# Mutating a nanobody at its interface with FliL

The surface covered by this nanobody consisted of strands, a short loop and neighboring helices on a flagellar basal body-associated FliL family protein from Gammaproteobacteria. The sequence used may represent one domain of that protein.

Target: YVQVRIDIMVMSQQDLSVVEHHQPLIRDAVIELLSKQTEDTLKSLSGREDLRKTLVTTLNETLLPETGKTIIADLLFTKYLYQ

Starting nanobody: QVQLVESGGGSVQAGGSLRLSCAASGNTSGIEVMGWFRQAPGKEREGVAALIIERGSAYYADSVKGRFTVSLDNAKNTVYLQMNSLKPEDTALYYCAALRPSRDGGLVVLSKFNYWGQGTQVTVSA

Co-folded model of the target and the binder:
């Protein structure tokens, strides 16, 4: 059981609007990726960092057909509690 | 409430360097990102560099990679932007910005930079 909250960082108003428009697509991609993670990955600091990098890559790939470019600069785990 | 004050702007010839400073004061708890944006006349404000404080890692726009470096002095609550190999295209009003994440929302939240300085002018002549 893990409680996760992800804040998406973008660096322009145009990119912010794109992310807002595609939130359901982004949310579904996040849920799918998280469902594939092992307990060991979720509990470790290195696994958390790998997950963050994979999320950024995956979300940018998911948005690429819609946007033609990489728009997500980074993301922050603003809640990450493992129980 | 966070206050951000930029300094270090000025005029320089192409190929030159400048170092911008942004001093943060007030309640800085919960600030997770500090960064730099710029706005040239007739253009939208764009992100230049950002420092993710907890990780110590940095983001750079493609147009400045290898030329600009963002850093933080925790003791002074000051973020710096070292700008090298400056080009006329770097001419802009440069803003310091800070991001304190919202506490609301579900699994995925969109973070916005919510604190801004007044800006410092950088002018690069050919």
């Amino acid at each position: 059981y893990v409680q996760v909250r992800i804040d998406i960082m973008v660096m322009s108003q145009q990119d912010l609007s794109v992310v807002e428009h595609h939130q359901p697509l982004i949310r579904d991609a996040v849920i799918e990726l998280l469902s594939k993670q092992t307990e060991d990955t979720l509990k470790s600091l290195s696994g958390r960092e790998d997950l963050r990098k994979t999320l950024v890559t995956t979300l940018n790939e998911t948005l690429l057909p819609e946007t033609g470019k990489t728009i997500i600069a980074d993301l922050l785990f603003t809640k990450y509690l493992y129980q | 409430q966070v206050q951000l004050v930029e300094s270090g702007g000025g005029s320089v010839q192409a190929g030159g360097s400048l170092r911008l400073s942004c001093a943060a004061s007030g309640n800085t708890s919960g600030i997770e990102v500090m960064g730099w944006f710029r706005q040239a006349p007739g253009k939208e404000r764009e992100g230049v560099a950002a420092l993710i404080i907890e990780r110590g890692s940095a983001y750079y726009a493609d147009s400045v990679k290898g030329r600009f470096t963002v850093s933080l002095d925790n003791a002074k609550n000051t973020v710096y932007l070292q700008m090298n190999s400056l080009k006329p295209e770097d001419t802009a009003l440069y803003y310091c910005a800070a991001l304190r994440p919202s506490r609301d929302g579900g699994l995925v939240v969109l973070s916005k930079f919510n604190y801004w300085g007044q800006g410092t002018q950088v002018t690069v002549s050919a």

Residues are numbered sequentially along each chain, without an antibody numbering scheme. At the start, CDR3 ran alongside the target strand containing I6 and I8, while CDR1, CDR2 and the framework covered target M9, M11 and the strand around L76.

All structures and effects on binding described here were computed, and none was measured. Each step mutated the best nanobody so far, called the parent, and was compared with it.

## Step 1: F113->W

F113->W was predicted to improve binding. In CDR3, the phenylalanine had rested against target M9 and M11. Tryptophan kept that packing and added a hydrogen bond to the backbone of target V10. Its ring NH, a donor that phenylalanine lacks, probably suited this spot, where greasy side chains adjoin accessible backbone. Elsewhere, nanobody S102 and D104 lost backbone hydrogen bonds to target R5, and nanobody K112 left target L16. The variant became the parent.

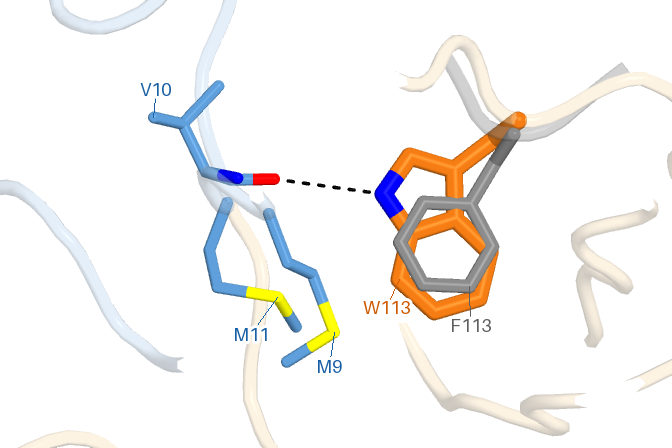
F113->W beside target M9, V10 and M11, with the old side chain in gray, the new one in orange and target residues in blue. Here and below, any dashes link polar atoms that lie close in one sampled model; a bond that most other predictions lack is treated as absent in the text.

## Step 2: K112->Y

With K112->Y, predicted binding was improved. The parent's lysine, also in CDR3, had no stable partner. Tyrosine lay against target V10, S12, Q13 and L16 and hydrogen-bonded to the Q13 backbone. A broad ring with a polar tip seemed to fit this junction of loop and helix, although nanobody V108 left target V30 and nanobody S111 lost its backbone bond to target I8. The tyrosine was carried forward.

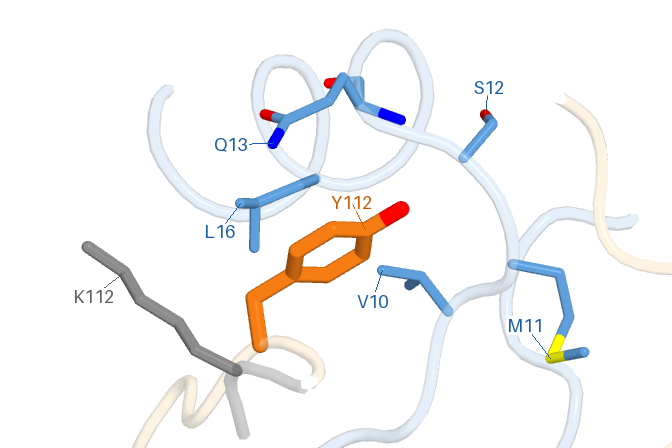
K112->Y with target V10, M11, S12, Q13 and L16.

## Step 3: P101->N

The calculation disfavored P101->N. Both side chains touched target T78 from CDR3, and nanobody Y59 even gained contact with target M9, so the contacts did not explain the result. Proline restricts backbone motion and may have helped hold the loop in shape. It stayed in the parent.

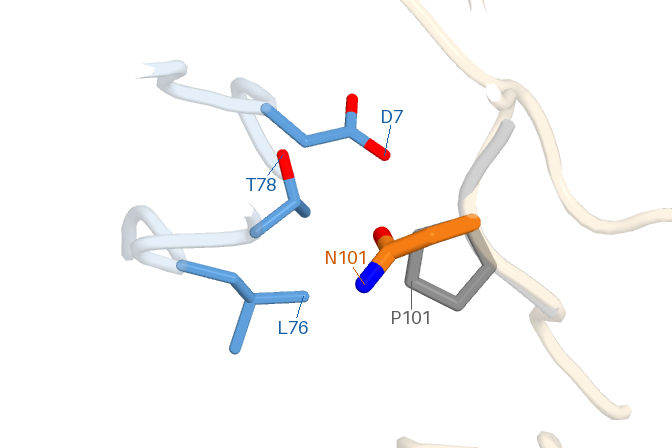
P101->N near target D7, L76 and T78.

## Step 4: V109->T

V109->T was predicted to be neutral. This CDR3 position paired its backbone with target I6 and I8 in either form. Threonine gave up valine's packing on target R5 but added hydrogen bonds to target D7 and the I6 backbone, amid small shifts in neighboring contacts. The two side chains share a branched, strand-friendly shape, and the polar gains may simply have offset the lost packing. Valine was retained.

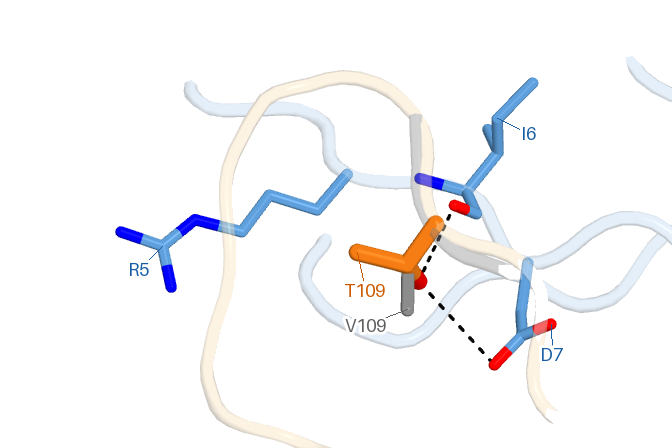
V109->T alongside target R5, I6 and D7.

## Step 5: D104->Y + L110->F

Together, D104->Y + L110->F were computed to be favorable. Position 104 in CDR3 only grazed target R5, before and after. At 110, leucine had contacted target I8, L16, V19, E20 and Q23; phenylalanine traded L16 for I26 and kept the rest. Nanobody V108 also regained target V30. The larger ring may have better filled the space between strand and helix, but neither mutation was tested alone. Both entered the parent.

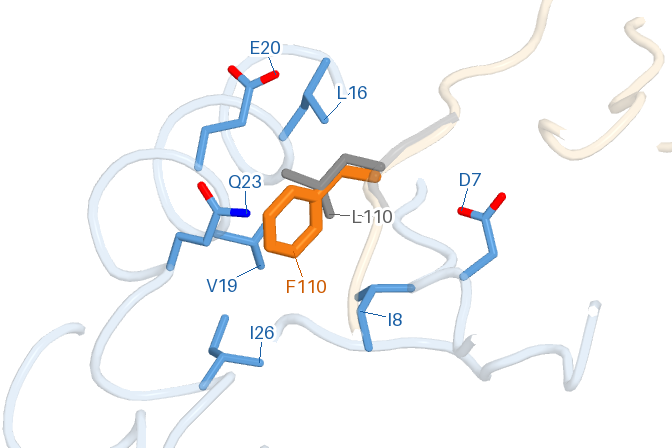
L110->F among target I8, L16, V19, E20, Q23 and I26.

## Step 6: R103->E + S111->R

Predicted binding was reduced by R103->E + S111->R, both in CDR3. Position 103 lost its backbone hydrogen bond to target R5. Serine 111 had hydrogen-bonded to target D7 through its backbone and side chain, whereas arginine merely brushed D7, I8 and L16, with no salt bridge despite the opposite charge. New contacts between nanobody V108 and target R27 apparently did not compensate. Either mutation could have been responsible, and neither was kept.

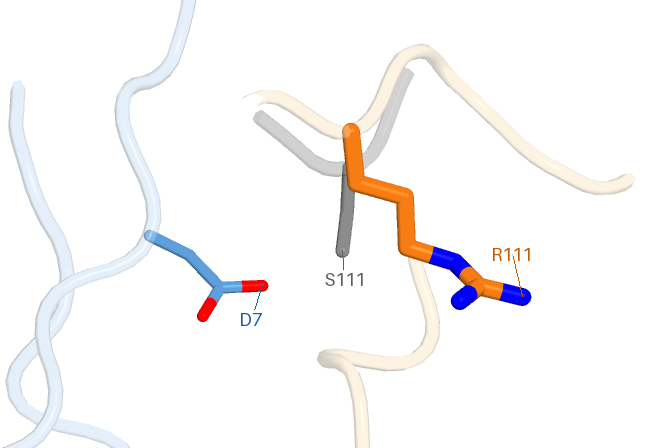
S111->R next to target D7.

## Step 7: Y112->L

Y112->L was predicted to be strongly deleterious. Leucine still reached target L16 but lost the tyrosine's contacts with V10, S12 and Q13, including the hydrogen bond. Taken with the earlier lysine, this suggested that the site rewarded the ring's breadth and hydrogen bonding, which a hydrophobic chain alone could not supply. Tyrosine remained.

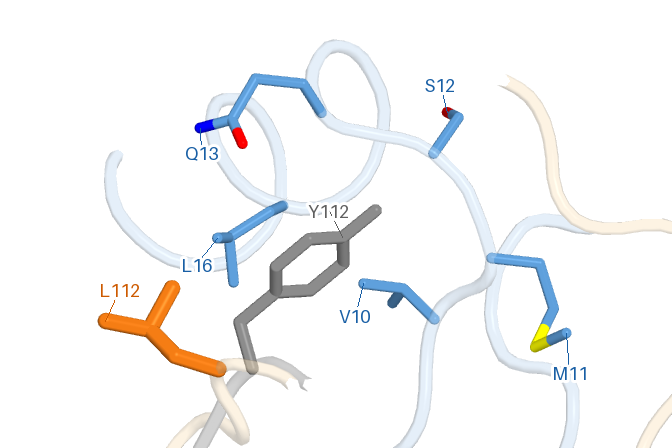
Y112->L facing target V10, M11, S12, Q13 and L16.

## Step 8: V33->F

The calculation strongly disfavored V33->F. This CDR1 position packed against target M9 and L76 with either residue, and nanobody E32 gained contact with L76. Nothing in those contacts accounted for the drop, though a bulky ring may have crowded a space that valine already filled. The parent kept valine.

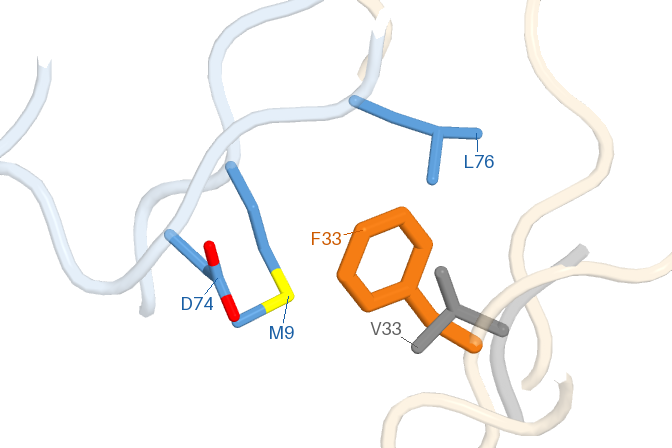
V33->F near target M9, D74 and L76.

## Step 9: Y59->N

Y59->N was predicted to impair binding. The CDR2 tyrosine had covered target M11 and A73. Asparagine exchanged that packing for a hydrogen bond to target D74, while nanobody I52 picked up target M9. A polar contact was probably poor compensation for uncovering nonpolar surface, and the mutation was dropped.

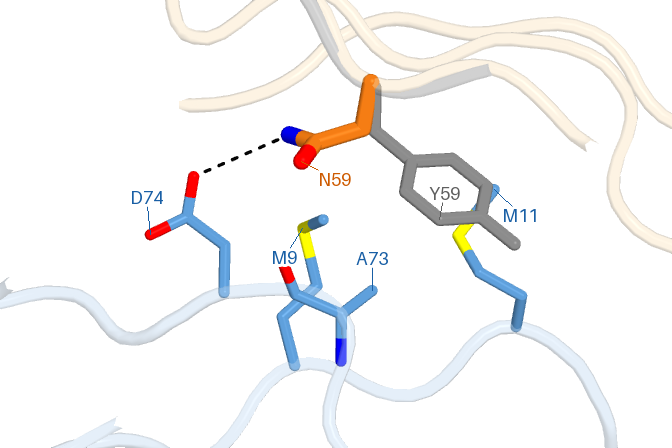
Y59->N with target M9, M11, A73 and D74.

## Step 10: R103->Q

R103->Q left predicted binding unchanged. Glutamine preserved the backbone hydrogen bond to target R5, although nearby nanobody G105 lost its own. Because position 103 engaged the target through its main chain, the arginine's positive charge appeared dispensable. With no gain, the parent stood.

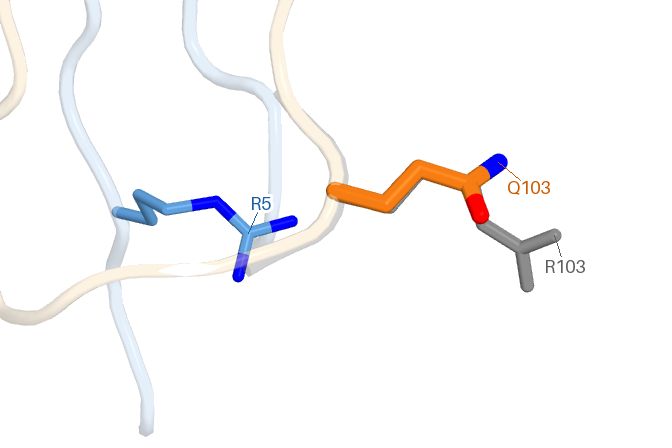
R103->Q beside target R5.

## Step 11: L107->N + V108->L

The CDR3 pair L107->N + V108->L was computed to be unfavorable. Asparagine maintained backbone pairing with target I6 but lost the leucine's packing on target V4, V30 and I31. At 108, leucine left target V30 for I6, I8, I26 and R27, and nanobody G106 gained a backbone bond to target R5. Placing an amide at a hydrophobic patch was a plausible cost, though the two effects could not be separated. Both mutations were discarded.

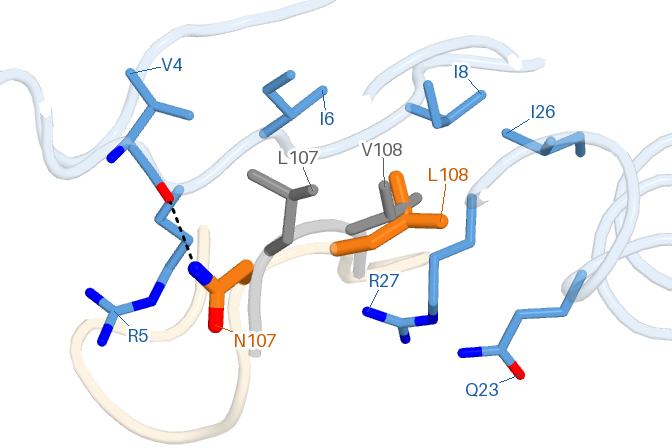
L107->N + V108->L amid target V4, R5, I6, I8, I26 and R27.

## Step 12: S111->D

S111->D made no appreciable difference to predicted binding. Aspartate kept the backbone hydrogen bond to target D7, lost the serine's side-chain bond and sat against D7 despite their like charges. This tolerance suggested that the backbone bond mattered more than the hydroxyl, consistent with the arginine variant, which had lost both. Serine stayed.

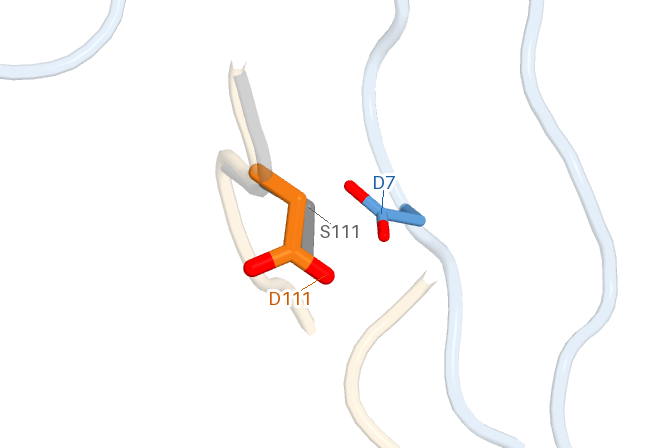
S111->D adjacent to target D7.

## Step 13: L107->V

For L107->V, predicted binding was reduced. Backbone pairing with target I6 survived, but the shorter valine no longer reached target V4, V30 or I31. Asparagine had lost the same contacts, so the pocket seemed to need both leucine's length and its nonpolar character. Leucine was retained.

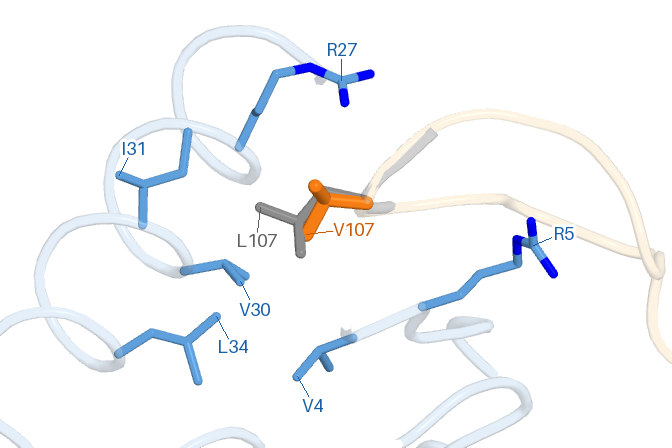
L107->V with target V4, V30, I31 and L34.

## Step 14: V109->Y

V109->Y was predicted to be deleterious. The backbone still paired with target I6 and I8, but tyrosine lost the valine's packing on target R5 and D7, even as nanobody P101 and S102 gained contacts with D7. Since threonine had been tolerated, a compact, branched side chain probably fitted this strand better than a long aromatic one. The parent was unchanged.

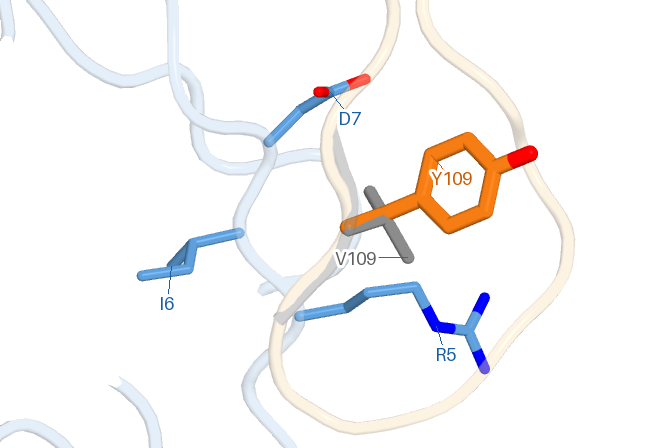
V109->Y along target R5, I6 and D7.

## Step 15: P101->Y

P101->Y was computed to be highly unfavorable. Tyrosine kept the contact with target T78 and extended to L76, so lost packing was not the explanation. As with asparagine, removing proline may have loosened CDR3, and the extra bulk may have added strain. The mutation was set aside.

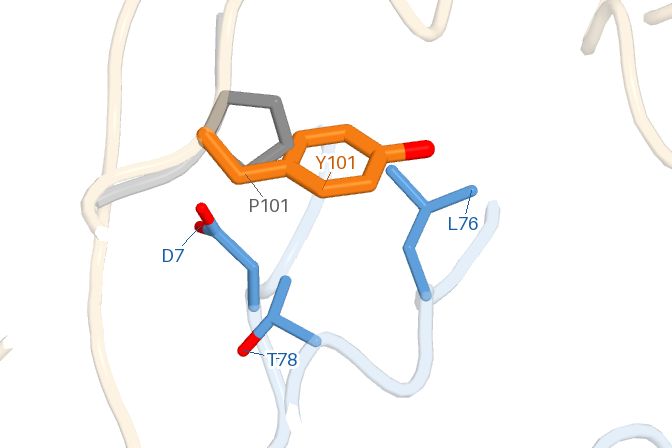
P101->Y by target D7, L76 and T78.

## Step 16: P101->E

With P101->E, predicted binding fell sharply. Glutamate made only glancing contact with target T78, and nanobody R103 lost its backbone bond to target R5. A negative charge near target D7 may have contributed, but amide, aromatic and acidic replacements had now all fared worse, pointing to a structural role for proline. It remained in place.

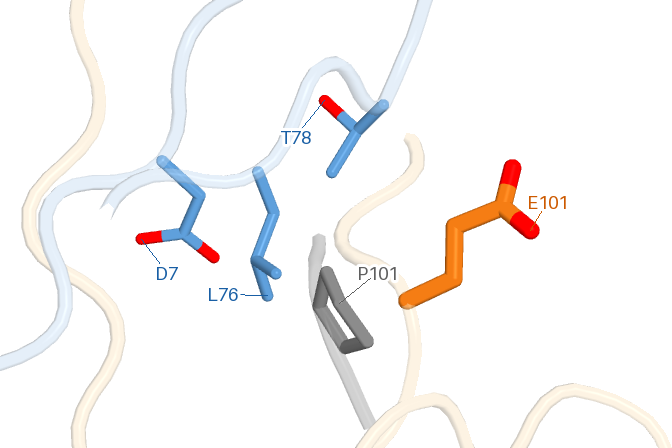
P101->E in the vicinity of target D7, L76 and T78.

## Step 17: V108->L + W113->V

V108->L + W113->V was predicted to impair binding severely. The variant could not be placed reliably on the target, so its contacts were unknown. In the parent, V108 had touched target V30, while W113 covered target M9 and M11 and bonded to the V10 backbone. Losing that large ring was a plausible cause, but V108->L was never tested alone and could not be cleared. Neither was adopted.

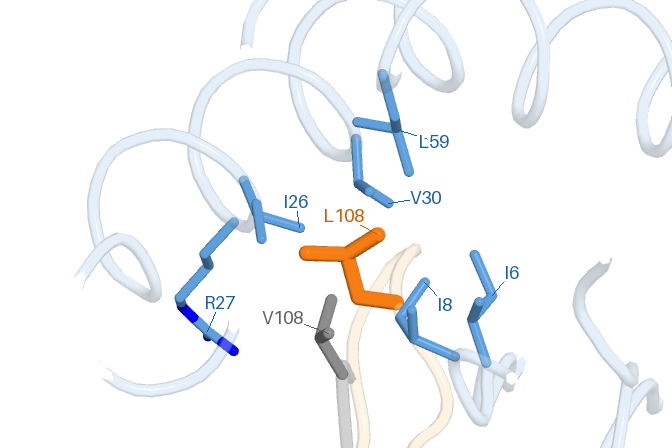
V108->L, with the variant overlaid on the parent's pose, near target I6, I8, I26, R27 and V30.

## Step 18: R103->D + Y104->D

The calculation disfavored R103->D + Y104->D, which restored the original residue at 104. Position 103 kept its backbone bond to target R5, and 104 still only skimmed it, but nanobody V109 lost its packing there. Neither aspartate formed a salt bridge with R5. The contacts explained little, and either substitution might have unsettled the loop. The parent was retained.

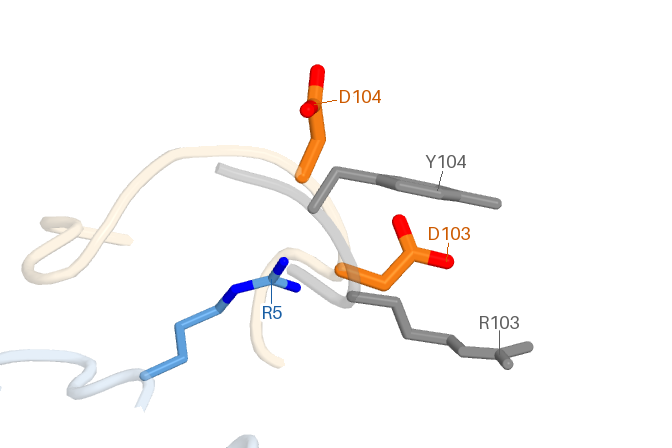
R103->D + Y104->D near target R5.

## The resulting nanobody

The best design was the one from step 5, carrying D104->Y + L110->F + K112->Y + F113->W. Its predicted binding was greatly improved over the start, and its interface was modelled with confidence.

Final nanobody: QVQLVESGGGSVQAGGSLRLSCAASGNTSGIEVMGWFRQAPGKEREGVAALIIERGSAYYADSVKGRFTVSLDNAKNTVYLQMNSLKPEDTALYYCAALRPSRYGGLVVFSYWNYWGQGTQVTVSA

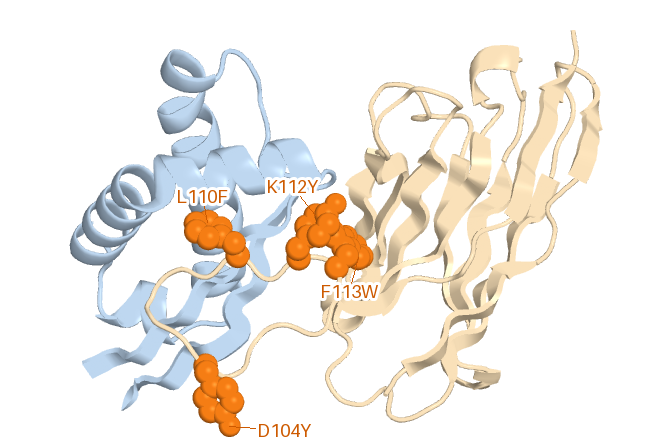
The final complex, with the target in pale blue, the nanobody in pale orange and side chains that differ from the start as orange spheres.

## What this target wants from a binder

The predictions favored a CDR3 that paired its backbone with target I6 and I8 through positions 107 and 109, with well-fitted side chains around that pairing. Leucine at 107 reached target V4, V30 and I31, and compact valine or threonine suited 109. Aromatics capable of hydrogen bonding were preferred at the target's loop: tyrosine at 112 against V10, S12, Q13 and L16, and tryptophan at 113 over M9 and M11. Phenylalanine at 110 fitted between strand and helix, though its predicted benefit was shared with tyrosine at 104.

The calculations also favored keeping proline at 101, a small hydrophobic residue at 33 and tyrosine at 59 over target M11 and A73. Glutamine at 103 and aspartate at 111 were tolerated without gain. The changes they argued against were replacing the proline, adding aromatic bulk at 33 or 109, and shrinking the side chains at 59, 107 or 112. Charges placed near target R5 and D7 brought no predicted benefit in any variant tried.